Target, Sm protein B: MVLPLDVLDDNLESRMRLILKDGRRLRGEFIGYDQYMNVVLEDTEEETDESTRRLGTVVLRGNNVVSMVLDE

Starting nanobody, numbered sequentially along the chain: QVQLQESGGGLVQAGGSLRLSCAASGRTDSLLAMGWFRQAPGKEREFVAAVRWLGGRTYYADSVKGRFTISRDNAKNTVFLQMNSLKPEDTAVYYCAGSTGVYNLGLEGIYDYWGKGTQVTVSS

The two are predicted to dock like this:
Amino acid sequence: MVLPLDVLDDNLESRMRLILKDGRRLRGEFIGYDQYMNVVLEDTEEETDESTRRLGTVVLRGNNVVSMVLDE
Amino acid sequence: QVQLQESGGGLVQAGGSLRLSCAASGRTDSLLAMGWFRQAPGKEREFVAAVRWLGGRTYYADSVKGRFTISRDNAKNTVFLQMNSLKPEDTAVYYCAGSTGVYNLGLEGIYDYWGKGTQVTVSS
Repeated sequence: MVLPLDVLDDNLESRMRLILKDGRRLRGEFIGYDQYMNVVLEDTEEETDESTRRLGTVVLRGNNVVSMVLDE
Repeated sequence: QVQLQESGGGLVQAGGSLRLSCAASGRTDSLLAMGWFRQAPGKEREFVAAVRWLGGRTYYADSVKGRFTISRDNAKNTVFLQMNSLKPEDTAVYYCAGSTGVYNLGLEGIYDYWGKGTQVTVSS
């Protein structure tokens, strides 16, 4: 059985995209997590259909995330 | 609550070896990383080594790379620090530390649990 934390740990230092409950889409380098699936991203950008806004380092509470998409 | 207990410290001549152990007890299912820090008299506590509980990846301070090896035994919730080619400058109190997160494991501030420490003295 593959647990969600195992998937996160396997993908540390990879790019991650997030879809948040409020509809925002973020992407950044995935550099940290905890037992509650809170995550830390670096070089984080907010993506819209028209533009990208830079956010820097972001700590996200797991309960605000709809999905985590693991990029290369 | 997690309790950490170090053992294996002592006096050793330069060039010698020691193996430190740290046993974790209590709510150990919350631990995601464990590591070792050390503090020499009059100096700040510094990072030595860490291991991620999932996947087992290890991290070392530059000053100990190639000489020290951190390892773990998940069945017993124990981490070890094998210290080879010891130098007088390795003399310190060595502390075991545990974290419920994985983020920049060289920073002492991310560790929630600490042992009491074990003295390592390396004579010239």

All structures and outcomes described here were predicted computationally, and none was measured in an experiment.

## Design 1

S30Y, L32F and V102P were introduced into the starting nanobody. In CDR1, Ser30 grazed target Gln35, and Leu32 lay against target Tyr33, Asp34 and Gln35. In CDR3, Val102 rested on Tyr33 and shared a backbone-to-backbone hydrogen bond with it. The replacements were predicted to diminish binding greatly, and no reliable pose emerged. Proline lacks a backbone NH and the aromatic rings need extra room, but the effects could not be separated.

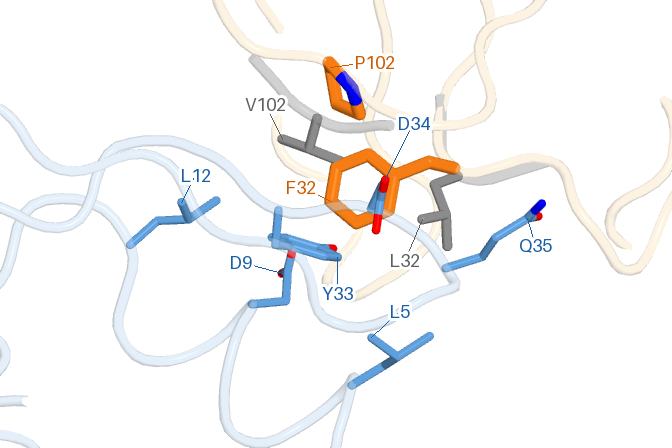
L32F and V102P laid onto the earlier pose near target Tyr33, Asp34 and Gln35, with old side chains gray, new ones orange and target residues blue. Only one of the repeated predictions is pictured each time, with dashes for its possible hydrogen bonds; the text goes by what most predictions agree on, which may be fewer bonds.

## Design 2

G55A replaced a CDR2 glycine that lightly touched Asp9 in the target's helix. Predicted binding was essentially unchanged. Ala55 hydrogen-bonded to Asp9 through its backbone, so the methyl group seemed tolerated without adding much. The starting nanobody remained the working design.

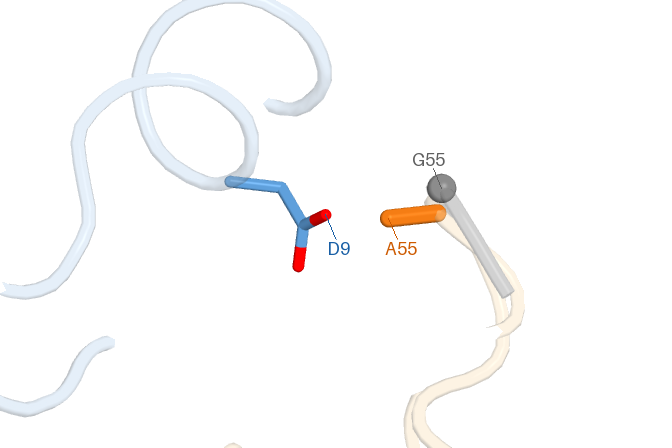
G55A beside target Asp9.

## Design 3

N104K altered a CDR3 asparagine with no persistent target contact. This was predicted to boost binding and became the working design. Lys104 formed a salt bridge with target Glu42, and binder Arg52 gained a hydrogen bond to the backbone of target Asp9. The long, positive side chain probably reached an acid that asparagine could not.

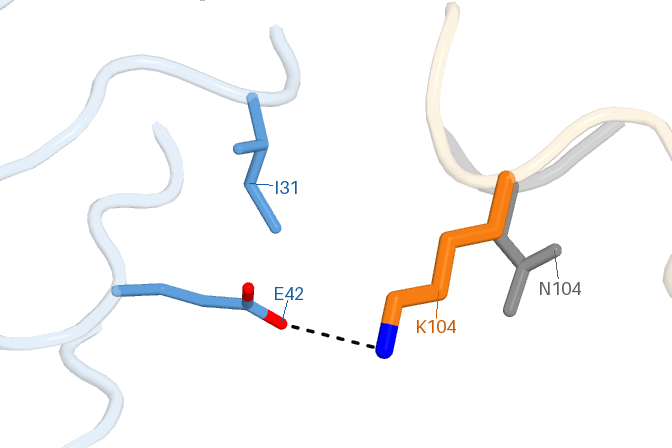
N104K with target Ile31 and Glu42.

## Design 4

S30A was combined with Y103K. Ser30 had brushed target Gln35, while Tyr103 in CDR3 covered Ile31, Gly32 and Val40 on the target's strands. Binding was predicted to diminish sharply, and the pair was dropped. The nanobody could not be placed with confidence. A charge on this nonpolar patch was a plausible cause, although S30A may have contributed.

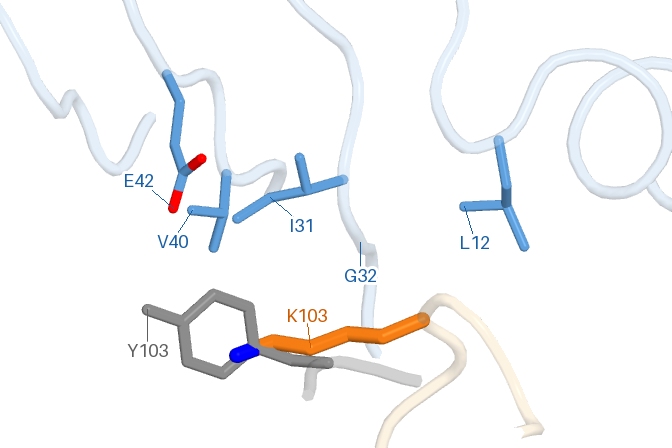
Y103K near target Ile31, Gly32 and Val40.

## Design 5

Y103L alone replaced the ring lying on target Ile31, Gly32 and Val40. The prediction was for greatly diminished binding, and the working design was retained. No dependable pose was found. Leucine is hydrophobic but smaller than tyrosine, and in this setting it may have covered too little of the strands to anchor CDR3.

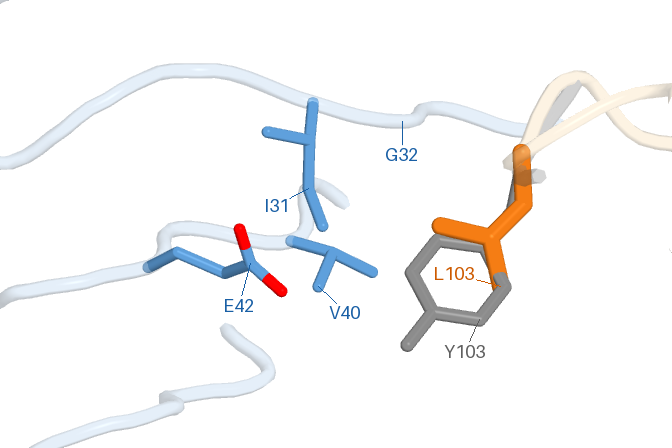
Y103L near target Ile31, Gly32 and Val40.

## Design 6

G101W, Y103L and G109S were made together in CDR3. Gly101 had only skimmed target Tyr33 and Asp34, Tyr103 lay on Ile31, Gly32 and Val40, and Gly109 had no stable contact. The combination was predicted to boost binding and became the working design.

Trp101 spread across target Gly32, Tyr33, Asp34, Asn38 and Val40. Leu103 kept the tyrosine's partners, and Ser109 stayed off the target. Since Y103L alone had lost the pose, its companions evidently compensated. The broad indole ring was the likelier source, though it was not tested separately.

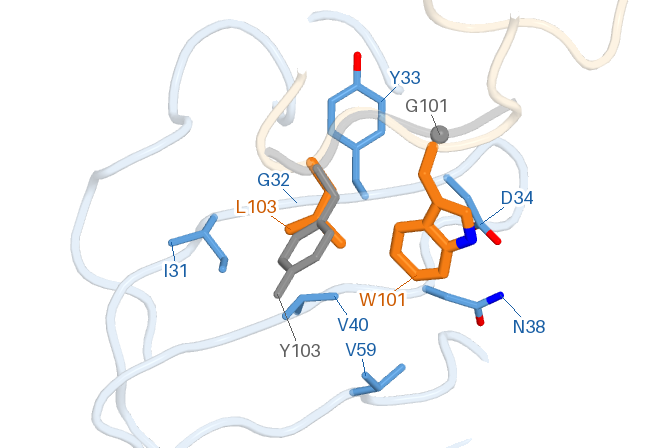
G101W and Y103L with target Ile31, Gly32, Tyr33, Asp34, Asn38 and Val40.

## Design 7

L54R was paired with W101G. Leu54 in CDR2 had leaned on Leu5 and Asp9 of the target's helix, and Trp101 on the strand surface around Tyr33 and Val40. A large predicted loss of binding left the working design in place. Arg54 kept both helix contacts and added a salt bridge with target Asp6, whereas Gly101 only grazed Tyr33 and Asp34. The new charge pair apparently could not offset leaving Leu103 without the neighbouring tryptophan.

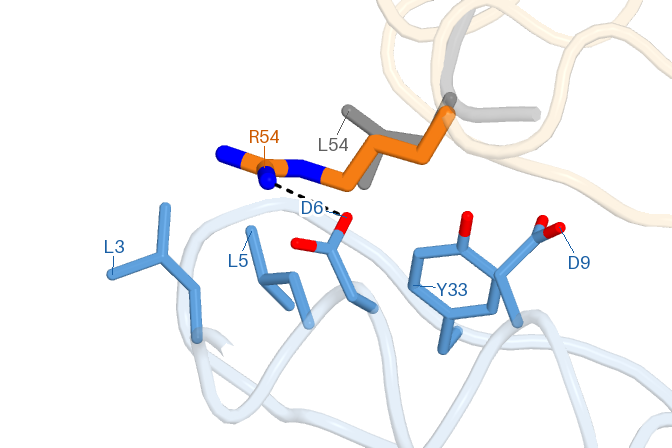
L54R with target Leu5, Asp6 and Asp9.

## Design 8

The replacements were L32I, R52N and V102Q. Leu32 had contacted target Tyr33 through Gln35, and Val102 had held Tyr33 by side chain and backbone. Arg52 in CDR2 lay against target Asp9 and Leu12 and formed a salt bridge with Asp9. Together they were predicted to diminish binding severely and were not kept. No credible pose remained. Altered shape at 32, lost charge at 52 or added polarity at 102 could each have been responsible.

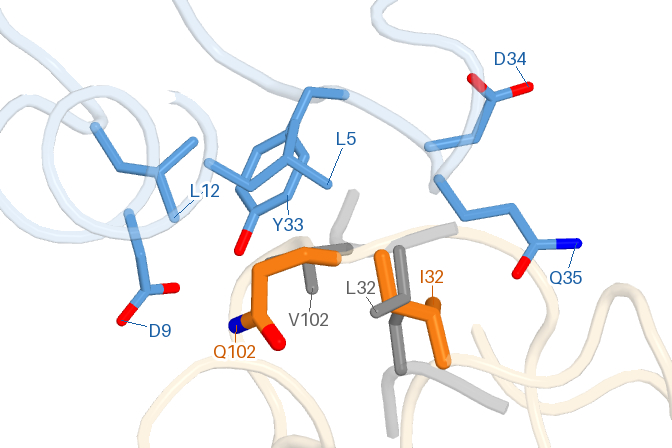
V102Q and L32I near target Leu12, Tyr33, Asp34 and Gln35.

## Design 9

W101G and L103Y restored two original residues, and G106N was added. Trp101 and Leu103 had jointly covered the target's strands, while Gly106 had no lasting contact. Binding was predicted to diminish, so the working design stood. Tyr103 took over target Ile31, Gly32 and Val40, Gly101 made only faint contact, and Asn106 did not engage. The loss was milder than in design 7, consistent with tyrosine partly covering for the missing tryptophan, although the other replacements also differed.

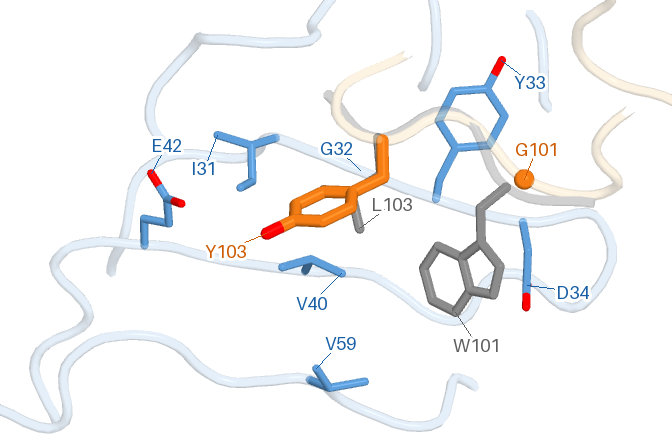
W101G and L103Y with target Ile31, Gly32, Tyr33, Asp34 and Val40.

## Design 10

S30R, R52G and W101T replaced the serine near target Gln35, the arginine on Asp9 and Leu12, and the tryptophan spanning the strands. They were predicted to diminish binding greatly and were discarded. Arg30 settled against Gln35, and binder Arg57 found a salt bridge with target Glu13. However, Gly52 lost hold of the target, and Thr101 retained only Asp34. Peripheral gains probably could not make up for two central side chains.

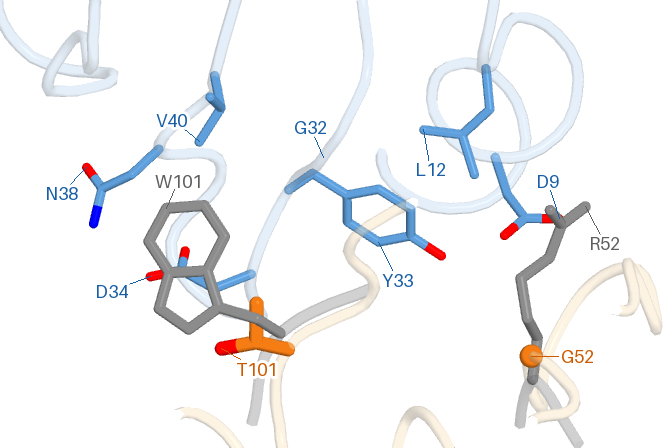
W101T and R52G with target Asp9, Leu12, Tyr33, Asp34 and Val40.

## Design 11

L32I and R52Y changed the leucine on target Tyr33 through Gln35 and the arginine paired with Asp9. Predicted binding fell steeply, and neither was carried forward. The complex had no well-defined pose. Tyrosine could not supply the salt bridge, but L32I, shared with design 8, was an equally possible cause.

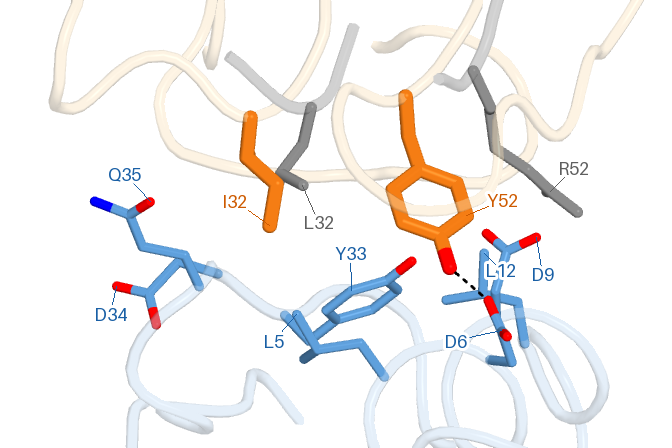
L32I and R52Y near target Asp9, Leu12, Tyr33, Asp34 and Gln35.

## Design 12

L54A shortened the side chain resting on target Leu5 and Asp9. It was predicted to diminish binding, and leucine was kept. Ala54 still touched Asp9 but no longer reached Leu5, which suggested that this hydrophobic contact with the helix was useful.

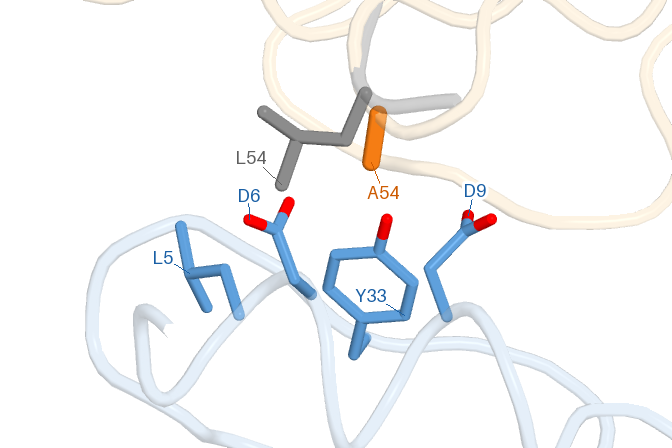
L54A with target Leu5 and Asp9.

## Design 13

V102A trimmed the valine that lay against target Tyr33 and hydrogen-bonded to its backbone. Diminished binding was predicted, and the working design was unchanged. Ala102 preserved both interactions, while binder Leu32 lost contact with target Gln35. Valine's branches may have filled the space beside Tyr33 better and steadied the adjacent loop.

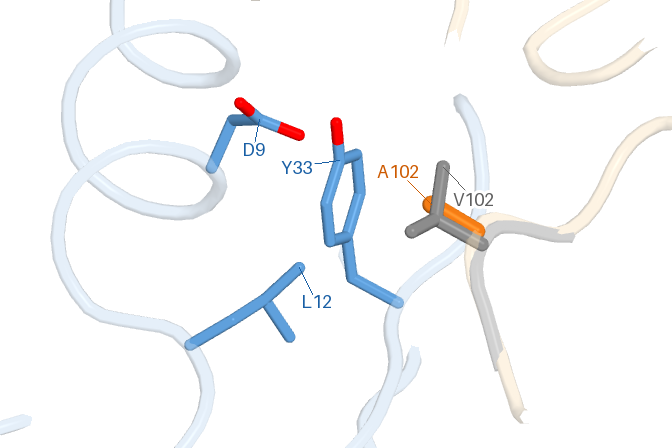
V102A with target Asp9, Leu12 and Tyr33.

## Design 14

L32E put an acid in place of the leucine on target Tyr33, Asp34 and Gln35. This was predicted to diminish binding drastically and was set aside. No trustworthy pose was obtained. Glutamate probably sacrificed nonpolar packing while bringing negative charge close to Asp34.

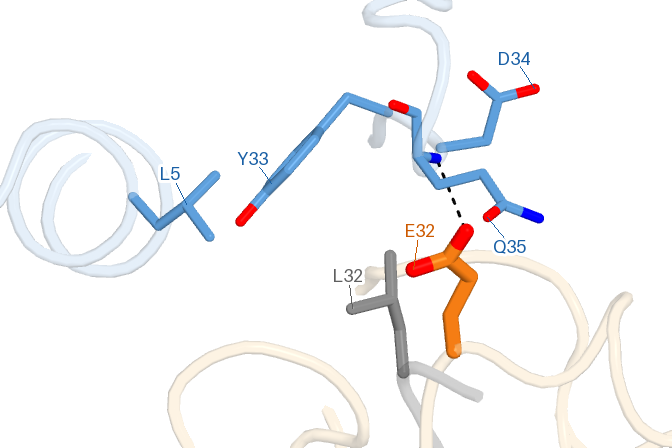
L32E near target Tyr33, Asp34 and Gln35.

## Design 15

R52E and V102R replaced the salt-bridge partner of target Asp9 and the valine on Tyr33. Binding was predicted to diminish greatly, and both original residues were retained. The placement of the nanobody became uncertain. Glu52 would be expected to repel Asp9, and Arg102 might crowd Tyr33, but neither was examined alone.

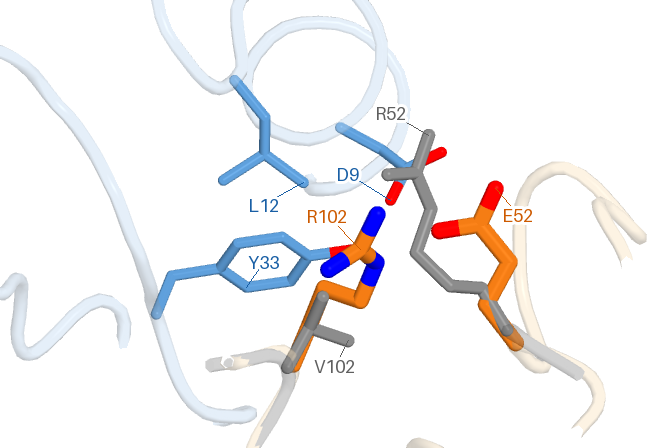
V102R and R52E near target Asp9, Leu12 and Tyr33.

## Design 16

L32I alone exchanged the leucine on target Tyr33, Asp34 and Gln35 for its isomer. The result was a large predicted loss of binding, so Leu32 stayed. Again no pose was reliable. Isoleucine branches closer to the backbone, suggesting that this site depended on shape as well as hydrophobicity. L32I might therefore have accounted for designs 8 and 11 by itself.

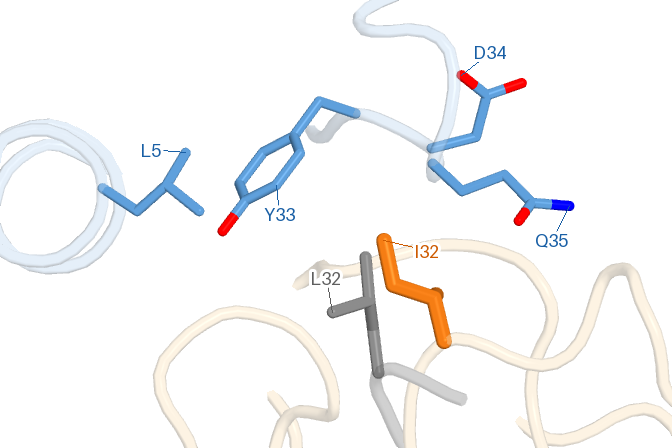
L32I near target Tyr33, Asp34 and Gln35.

## Design 17

W53L and R57Y replaced two CDR2 residues, neither of which touched the target consistently. The pair was predicted to boost binding and became the working design. Neither new side chain engaged the target, but binder Gly55 gained a backbone hydrogen bond to target Asp9. The loop may have settled differently, though the contacts did not clearly explain the gain.

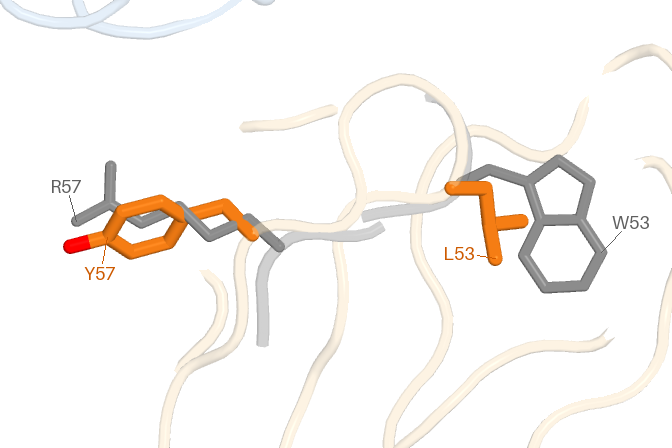
R57Y and W53L, with no target residue close enough to be drawn.

## Final design and target preferences

Design 17 was the best overall, carrying W53L, R57Y, G101W, Y103L, N104K and G109S. It was predicted to bind far better than the starting nanobody, with moderate confidence in the modelled interface.

Final sequence: QVQLQESGGGLVQAGGSLRLSCAASGRTDSLLAMGWFRQAPGKEREFVAAVRLLGGYTYYADSVKGRFTISRDNAKNTVFLQMNSLKPEDTAVYYCAGSTWVLKLGLESIYDYWGKGTQVTVSS

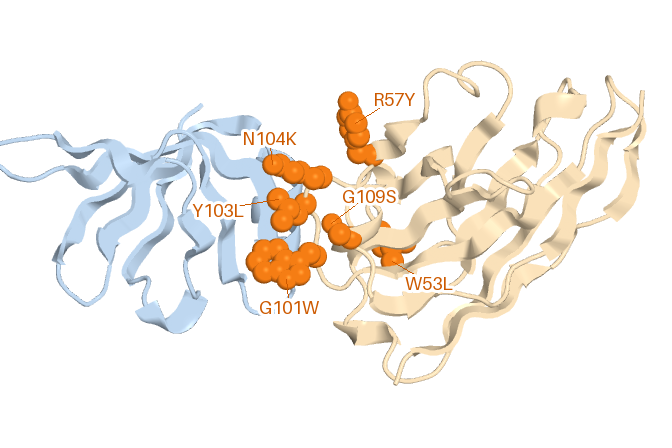
The final complex, with the target pale blue, the binder pale orange and side chains that differ from the start shown as orange spheres.

On the target's strands, the predictions favored broad hydrophobic coverage from binder Trp101 and Leu103, extending from Ile31 to Asp34 and over Asn38 and Val40. Leucine at 103 fared well only alongside Trp101, and tyrosine did better in its absence. Valine was preferred at 102, with its backbone paired to target Tyr33, and leucine specifically at 32. A positive side chain at 104 suited target Glu42.

At the helix, the predictions favored binder Leu54 against target Leu5, and Arg52 paired with Asp9 and resting on Leu12. Every design lacking Arg52 fared much worse, although each carried other replacements. Leu53 and Tyr57 were favored as a pair, without direct contact.

The predictions argued against an acid or isoleucine at binder position 32 and against trimming Leu54 or Val102. Less certainly, they disfavored removing Trp101, placing a charge at 103, or giving up central packing in exchange for peripheral salt bridges.